# Remodelling a nanobody against a YfcL family protein

Target, a bacterial YfcL family protein: MQIERAENLLQWLLSEEDCENDDRRFYCSYLIAHTSLAMSDSVSDSNFFSTMAQSLLETLDKDKLSDQDKTGINSLWLEACDL

Starting binder, a nanobody (each chain is numbered sequentially from its first residue): EVQLQASGGGLVQAGGSLRLSCAASGRTFRIKAMAWFRQAPGKEREFVTAILWSSGSTSYTDSVKGRFTISRDNAKNTVYLEMNSLKPEDTAVYYCATAQHIRGGNVDSLYAYAYWGQGTQVTVSS

Predicted complex (target, then binder):
Amino acid sequence: MQIERAENLLQWLLSEEDCENDDRRFYCSYLIAHTSLAMSDSVSDSNFFSTMAQSLLETLDKDKLSDQDKTGINSLWLEACDL
Amino acid sequence: EVQLQASGGGLVQAGGSLRLSCAASGRTFRIKAMAWFRQAPGKEREFVTAILWSSGSTSYTDSVKGRFTISRDNAKNTVYLEMNSLKPEDTAVYYCATAQHIRGGNVDSLYAYAYWGQGTQVTVSS
């Protein structure tokens, strides 16, 4: 079972959550929750990223988030994927 | 990071009571809500109850209202679940979880909670 990219991504988010910017901390915390749950269900990095994409699509539409927050979360997710 | 340690589970007969605790450690100053979820064998993890950390406002899933009570001790960073009138369908592993934000508004969603405990087994015999 190989989820090394997912593990690296989680560690990066945990480090980035330790920042002074309130919005960035929130975006990190949002992604950490999704990452943790996707990792528990995943047997590979490919399965993990597919699960992440699906869960983010569903929750960003449902949650009471401003357009700015949605943009910030998506931008942070793009940073995370470039790791 | 926040670490969670759940305890207090066990075996009890139907109609009995249990009290669960969940202690948080680490960066606890960012906790905005704590919750209990449960997972029975072969089922998905489901919301039981949550408490907002600053206000103390609570939410319960319908099947536990009137039987379960969540409470908190902010000084100890600990949440408690008092479970009364237990039924066999309450049998599950009970997980505590923390949320570091309340933006998005869905305290009953798994995705609201970034940090999770290992769980404690509750078994209710008939």

Nothing here was tested at the bench: the structures and every effect on binding come from a model's predictions.

## CDR3 against the target's helices

The first candidate carried three CDR3 swaps: L to F at position 110, A to K at 114 and Y to N at 115. L110 only grazed the target's L37, A114 sat against I32 and A33, and Y115 packed on L14 and hydrogen-bonded to E17. Target affinity versus the parent sequence, here the starting design, was predicted to be far lower, so the parent stayed. The new side chains had no reliable placement. A charged lysine probably suits the nonpolar I32 and A33 poorly.

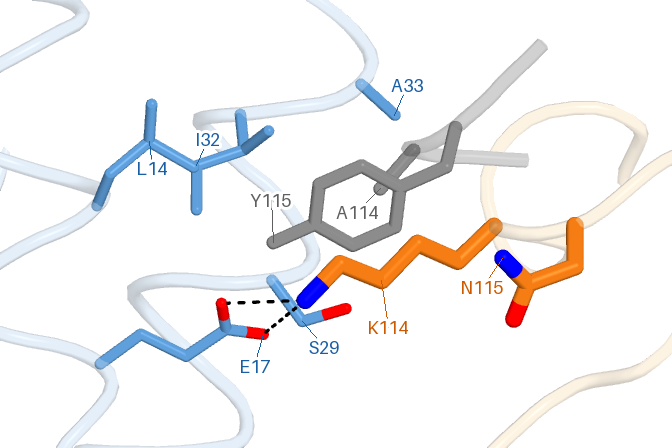
Close-up of A to K at 114 and Y to N at 115, old side chains gray, new ones orange, and target residues L14, E17, S29, I32 and A33 blue. Each close-up shows one of several predicted models, with close polar atoms joined by dashes; the text counts only contacts that most of the models share.

The next candidate combined L to E at position 52, H to Y at 101, Y to H at 111 and A to Q at 112. H101 packed on the target's F26 and S29, and Y111 on H34, L37, S55 and T59; L52 and A112 had no lasting contact. Binding affinity following these swaps turned out lower in the prediction, and the parent sequence was kept. No new contacts could be read with confidence. Histidine is more polar than tyrosine, which may suit L37 less well.

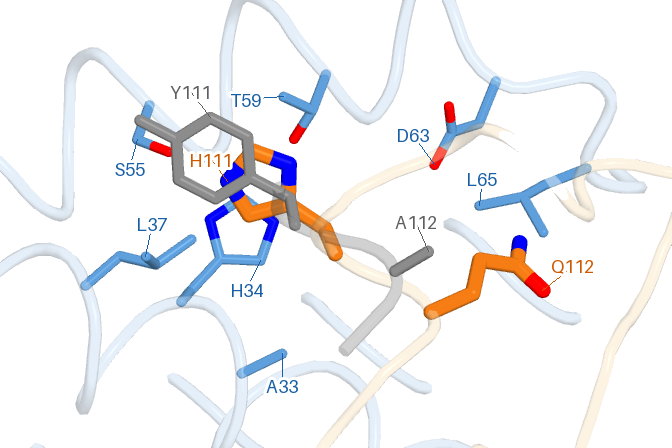
Close-up of Y to H at 111 and A to Q at 112, with target residues A33, H34, L37, S55, T59, D63 and L65.

Four swaps followed: Q to S at position 100, R to M at 103, N to R at 106 and L to V at 110. R103 formed salt bridges with the target's D23 and D69 and packed on F26, while N106 hydrogen-bonded to D63. Q100 and L110 made only marginal contact. Under these swaps, the interface was expected to become weaker, and the candidate was dropped. Its pose was uncertain, but uncharged methionine cannot replace arginine's salt bridges, a likely part of the loss.

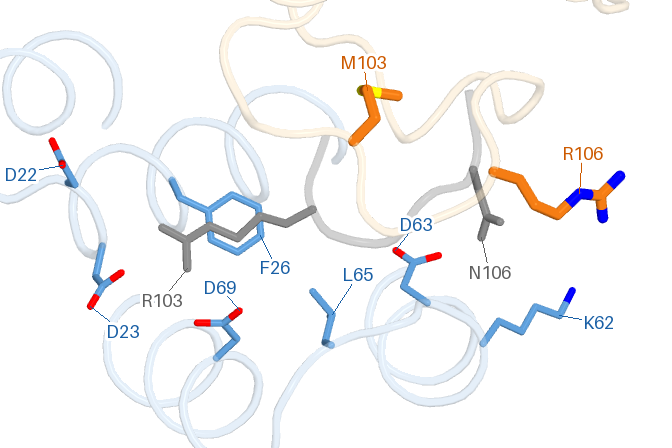
Close-up of R to M at 103 and N to R at 106, laid onto the earlier design's pose, with target residues D22, D23, F26, K62, D63, L65 and D69.

Another candidate paired H to Y at position 101 and Y to H at 111 with S to A at 109 and L to E at 110. The old H101 and Y111 held the target's F26 and S29 and its H34, L37, S55 and T59, respectively. S109 had no steady partner, and L110 skimmed L37. The swaps were predicted to render the binder less potent than the parent sequence, which stayed in place. The new contacts were unresolved; a negative charge near nonpolar L37 may have contributed.

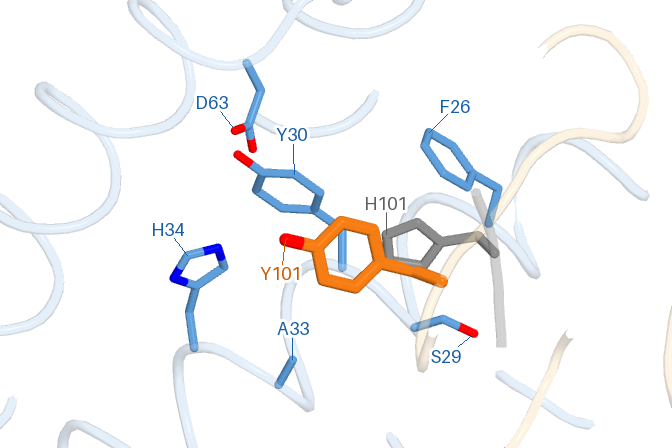
Close-up of H to Y at 101, with target residues F26, S29, Y30, A33, H34 and D63.

The candidate after that changed R to N at position 30, R to A at 103 and Y to H at 111. In CDR1, R30 hydrogen-bonded to the backbone of the target's E17, formed a salt bridge with D18, and packed on R25 despite their like charges. R103 bridged D23 and D69, and Y111 covered the H34 and L37 area. Set against the parent sequence, the candidate's computed binding was far inferior, and it was not kept. The model could not settle the new side chains, but two positive charges facing target acids were gone, a plausible reason.

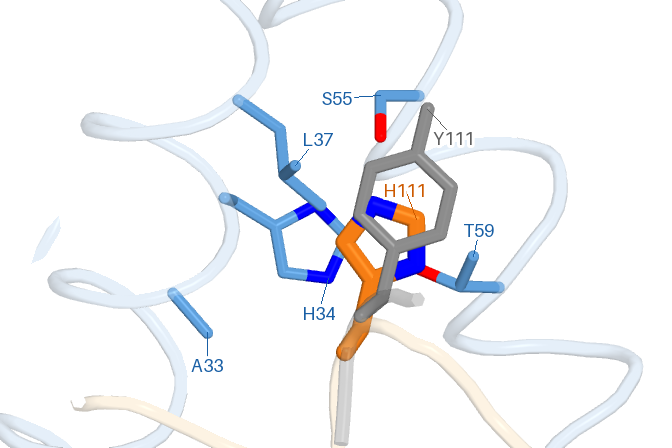
Close-up of Y to H at 111, with target residues A33, H34, L37, S55 and T59.

Y to I at position 115 was then tried alone, at the tyrosine that packed on the target's L14 and hydrogen-bonded to E17. Engineered into the parent sequence, the swap was predicted to loosen binding, so tyrosine stayed. Isoleucine's own contacts were unclear. It has neither the ring nor the hydroxyl of tyrosine, so losing the bond to E17 is a reasonable explanation.

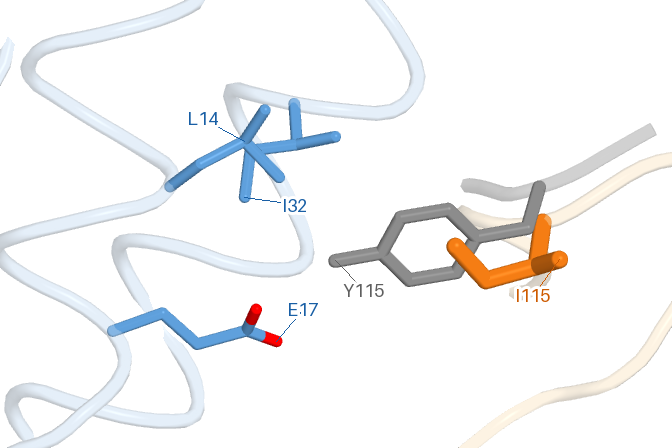
Close-up of Y to I at 115, with target residues L14, E17 and I32.

## CDR1, CDR2 and the middle of CDR3

I to L at position 102 altered a CDR3 residue with no steady target contact. Target affinity versus the parent sequence was predicted to be higher, and L102 was carried forward. Leucine touched nothing on the target either, and two contacts elsewhere disappeared: R30's hydrogen bond to the E17 backbone and H101's packing on S29. The contacts therefore don't explain the gain.

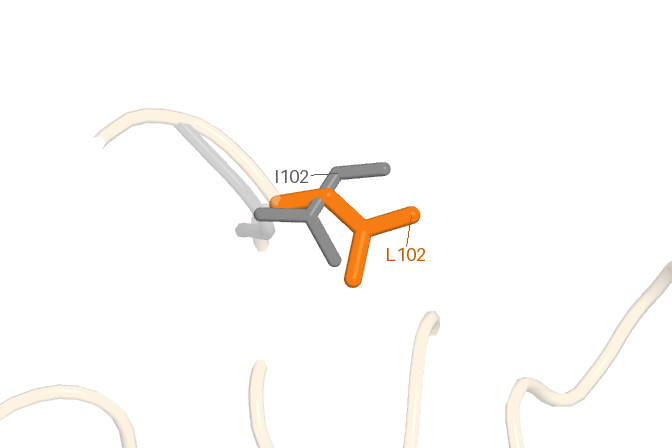
Close-up of I to L at 102, where no target residue is close enough to be drawn.

Onto that sequence went F to S at position 29 in CDR1, L to R at 52 in CDR2 and A to M at 112 in CDR3, none of them at a residue in steady contact with the target. Binding affinity following the three swaps turned out higher in the prediction, and all three were carried forward. M112 now packed on the target's F26 and Y30, H101 reached R25, and R103 added a salt bridge with D22 and packing on D23. S29 and R52 still touched nothing. R27 no longer packed on D18, and the bonds from G104 to K64 and N106 to D63 were lost. Nonpolar methionine suits F26, but the swaps were never separated.

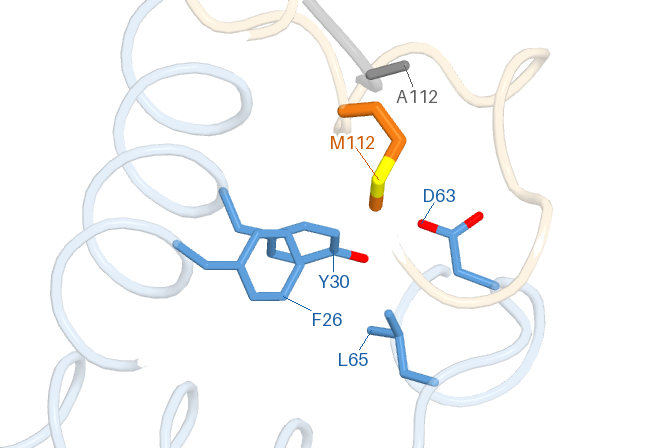
Close-up of A to M at 112, with target residues F26, Y30, D63 and L65.

The next candidate made four CDR3 swaps: H to Y at position 101, N to D at 106, Y to H at 111 and M to Q at 112. H101 packed on the target's R25 and F26, M112 on F26 and Y30, and Y111 on Y30, A33, H34, L37 and T59. N106 packed on D63 and K64 and hydrogen-bonded to the K64 backbone. Under these swaps, the interface was expected to become much weaker, and the parent sequence was retained. The new arrangement was uncertain, though D106 would put a negative charge near the target's own D63, probably unfavorably.

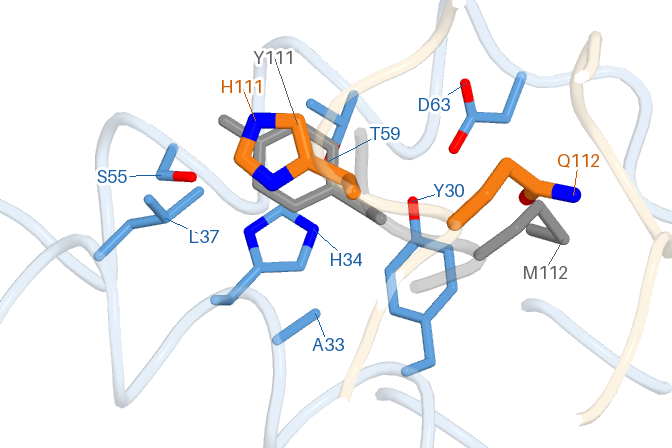
Close-up of Y to H at 111 and M to Q at 112, with target residues Y30, A33, H34, L37, S55, T59 and D63.

## Around the target's D63 and K64

S to H at position 109 replaced a small side chain that hydrogen-bonded to the target's D63. The swap was predicted to render the binder less potent than the parent sequence, so S109 stayed. H109 came only loosely near T59 and D63. H101 also lost R25, and R103 lost its salt bridge with D22 and its packing on D23. The larger histidine may have disturbed its surroundings.

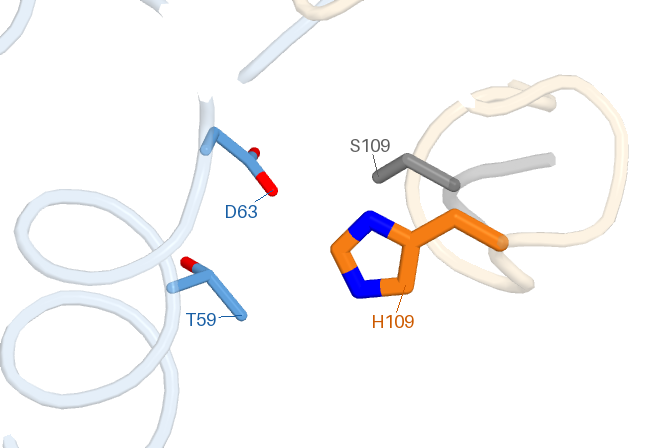
Close-up of S to H at 109, with target residues T59 and D63.

N to Y at position 106 replaced the asparagine that packed on the target's D63 and K64 and bonded to the K64 backbone. Set against the parent sequence, this candidate's computed binding was far inferior, and N106 was kept. Y106 packed on K64 and hydrogen-bonded to it, while M112 picked up D63. Tyrosine's bulk may fit poorly here, but the contacts don't account for so large a drop.

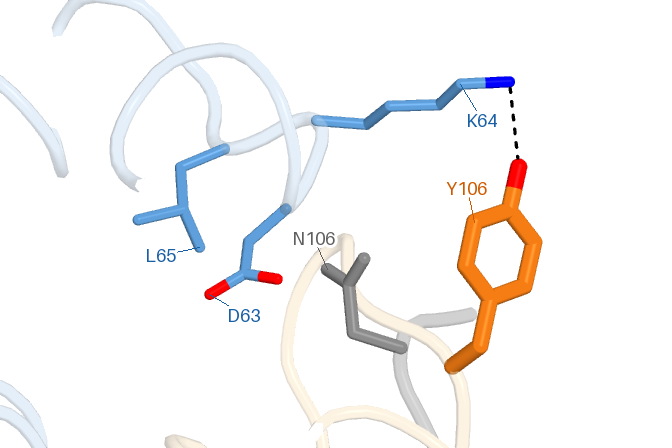
Close-up of N to Y at 106, with target residues D63, K64 and L65.

The same N to Y at position 106 returned with S to G at 55 in CDR2 and Y to H at 111. The binder's S55 had no steady contact; N106 sat at D63 and K64, and Y111 ran from the target's Y30 to T59. Engineered into the parent sequence, the trio was predicted to loosen binding greatly, and it was discarded. No dependable new contacts emerged. Since Y106 alone had already done this badly, it may explain much of the loss.

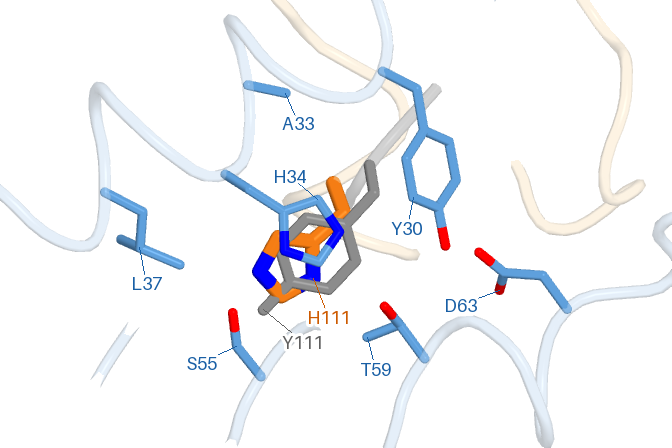
Close-up of Y to H at 111, with target residues Y30, A33, H34, L37, S55, T59 and D63.

## Facing the target's H34 and L37

Four CDR3 swaps came next: H to Y at position 101, G to V at 104, L to Y at 110 and Y to H at 111. H101 packed on the target's R25 and F26, and Y111 on its broad patch around H34 and L37. G104 brushed K64, and L110 brushed A33 and L37. Target affinity versus the parent sequence was predicted to be far lower, and nothing was carried over. With the new pose unresolved, the contacts single out no culprit.

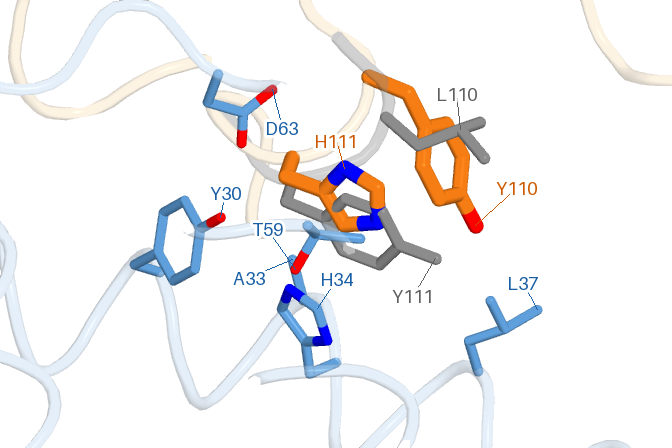
Close-up of Y to H at 111 and L to Y at 110, with target residues Y30, A33, H34, L37, T59 and D63.

Another candidate changed R to W at position 30, G to K at 104, L to I at 110 and M to E at 112. R30 lay near the like-charged R25 of the target, G104 and L110 made fringe contacts, and M112 packed on F26 and Y30. Binding affinity following these swaps turned out far lower in the prediction, leaving the parent sequence unchanged. The new contacts were not resolved, but K104 would bring a positive charge toward the target's K64, a possible source of repulsion.

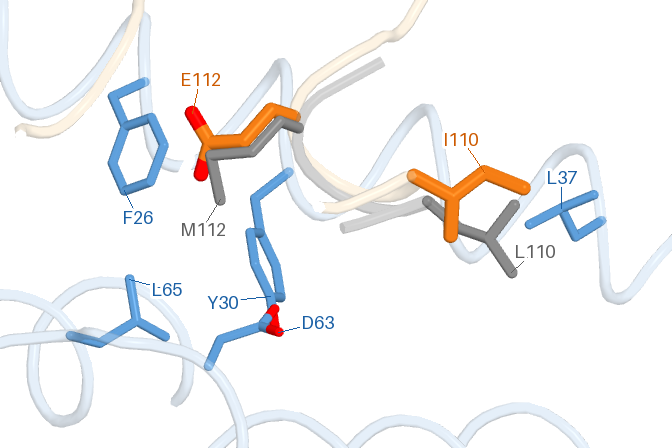
Close-up of M to E at 112 and L to I at 110, with target residues F26, Y30, L37, D63 and L65.

Y to N at position 111 tested by itself the tyrosine that packed on the target's Y30, A33, H34, L37 and T59. Under this swap, the interface was expected to become far weaker, so Y111 stayed. N111 packed on H34 alone and hydrogen-bonded to D63. G104 regained its backbone bond with K64, but H101 lost R25, R103 lost D22 and N106 lost D63. A small polar side chain probably cannot replace the packing on L37.

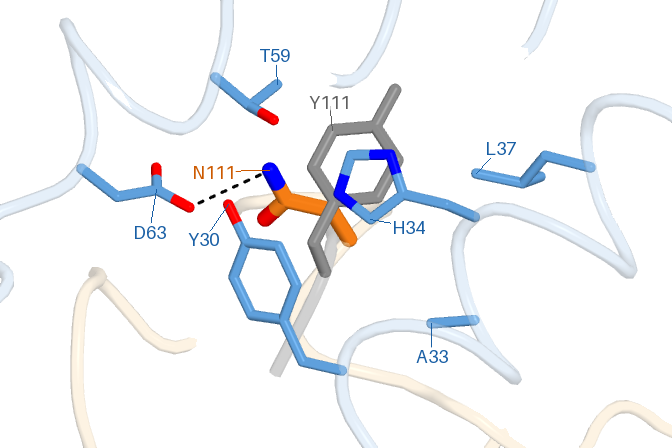
Close-up of Y to N at 111, with target residues Y30, A33, H34, L37, T59 and D63.

The following candidate joined R to K at position 27, G to A at 104, Y to L at 111 and M to F at 112. R27 held a salt bridge with the target's D18, G104 scarcely met K64, Y111 covered the H34 and L37 patch, and M112 lay on F26 and Y30. The swaps were predicted to render the binder more potent than the parent sequence, and all four were carried forward. K27 kept the D18 bridge, A104 packed on F26 and L65, and L111 packed on H34 and L37. G105 gained a backbone-to-backbone bond with D63. F112 had no steady contact, and H101, R103 and N106 lost R25, D22 and D63, respectively. Nonpolar side chains at 104 and 111 plausibly suit L65 and L37, though no single swap can be credited.

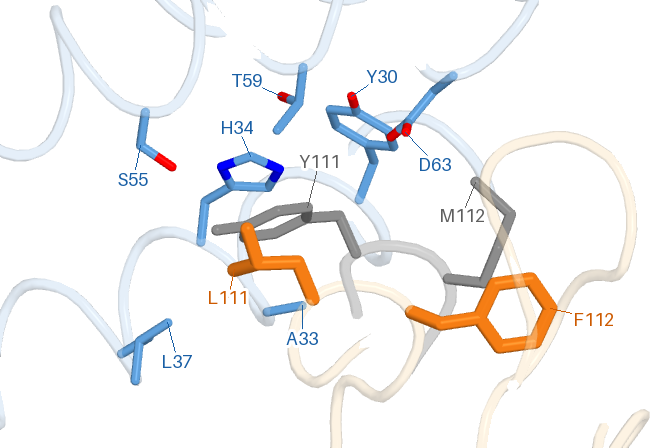
Close-up of Y to L at 111 and M to F at 112, with target residues Y30, A33, H34, L37, S55, T59 and D63.

## Positions 101 to 115 beside L14, E17 and F26

Y to F at position 113 removed only a hydroxyl, from a residue that just reached the target's A33. Set against the parent sequence, the candidate's computed binding was far inferior, and Y113 stayed. The new pose was unreliable, and so slight an old contact doesn't explain the size of the loss.

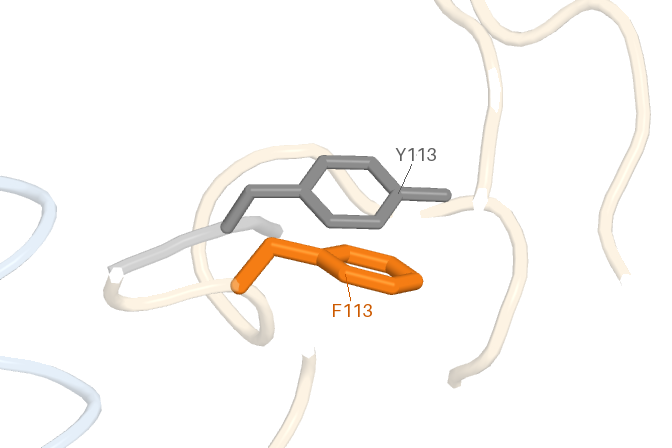
Close-up of Y to F at 113, where no target residue is close enough to be drawn.

Three swaps were then combined: G to P at position 105, L to I at 111 and Y to F at 115. G105 shared its backbone bond with the target's D63, L111 packed on H34 and L37, and Y115 packed on L14 and E17 while hydrogen-bonding to E17. Engineered into the parent sequence, they were predicted to loosen binding markedly, and none was kept. The new contacts were uncertain. F115 lacks the hydroxyl needed for a side-chain bond to E17, one likely cost among several.

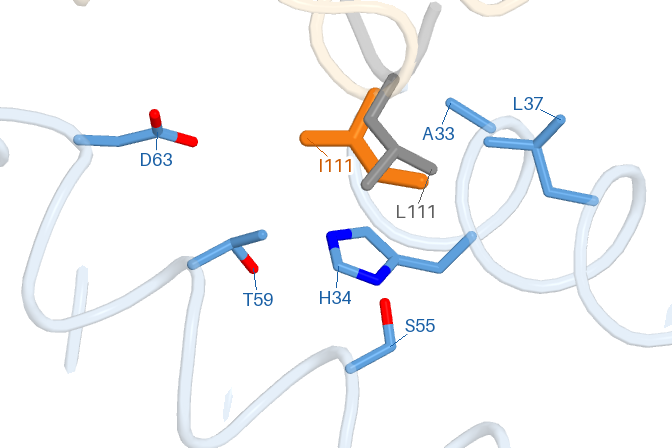
Close-up of L to I at 111, with target residues A33, H34, L37, S55, T59 and D63.

Another candidate changed K to R at position 27, H to Y at 101, A to G at 104 and L to H at 111. K27 bridged the target's D18, H101 packed on F26, A104 on F26 and L65, and L111 on H34 and L37. Target affinity versus the parent sequence was predicted to be far lower, and the parent was kept. R27 preserved the bridge, and Y101 even gained a hydrogen bond to R25 and packing on R25, F26 and S29. But G104 only skirted D63 and K64, and H111 packed on Y30, H34 and T59 without L37. Lost nonpolar packing at 104 and 111 may outweigh the gains at 101.

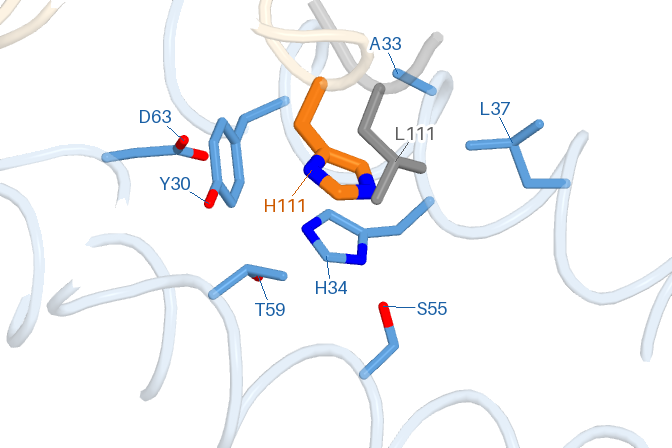
Close-up of L to H at 111, with target residues Y30, A33, H34, L37, S55, T59 and D63.

The overall best was therefore the candidate that brought in K27, A104, L111 and F112, on top of L102, S29, R52 and the rest of its parent. It was predicted to bind far better than the starting design.

Final binder: EVQLQASGGGLVQAGGSLRLSCAASGKTSRIKAMAWFRQAPGKEREFVTAIRWSSGSTSYTDSVKGRFTISRDNAKNTVYLEMNSLKPEDTAVYYCATAQHLRAGNVDSLLFYAYWGQGTQVTVSS

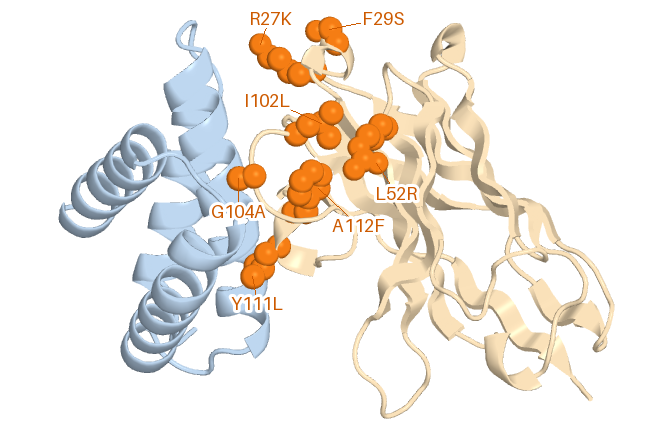
The whole final complex, target pale blue and binder pale orange, with the side chains that differ from the start as orange spheres.

## What this target wants from a binder

The predictions favor positive charge facing the target's acids. R103 should stay to bridge D23 and D69; methionine and alanine there appeared only in losing combinations. At position 27, lysine or arginine can reach D18.

Y115 needs both its ring and its hydroxyl, for L14 and E17: isoleucine lost alone, and asparagine and phenylalanine lost in company. Y113 is also best left alone, though its contacts don't say why.

Position 111 favors a side chain that packs on H34 and L37. Leucine is in the best design and tyrosine served before it; asparagine failed alone, and histidine failed in every combination tried. Small, nonpolar alanine fits 104 beside F26 and L65, and 114 beside I32.

Near D63 and K64, the predictions favor keeping N106 and S109, since tyrosine at 106 and histidine at 109 each lost alone. H101 is the safer choice against F26, although tyrosine was only ever tested there alongside histidine at 111.

Above all, avoid polar replacements at 111, bulk at 106 and 109, and the loss of R103's charge. Contacts are only a partial guide: leucine at 102 helped without touching the target.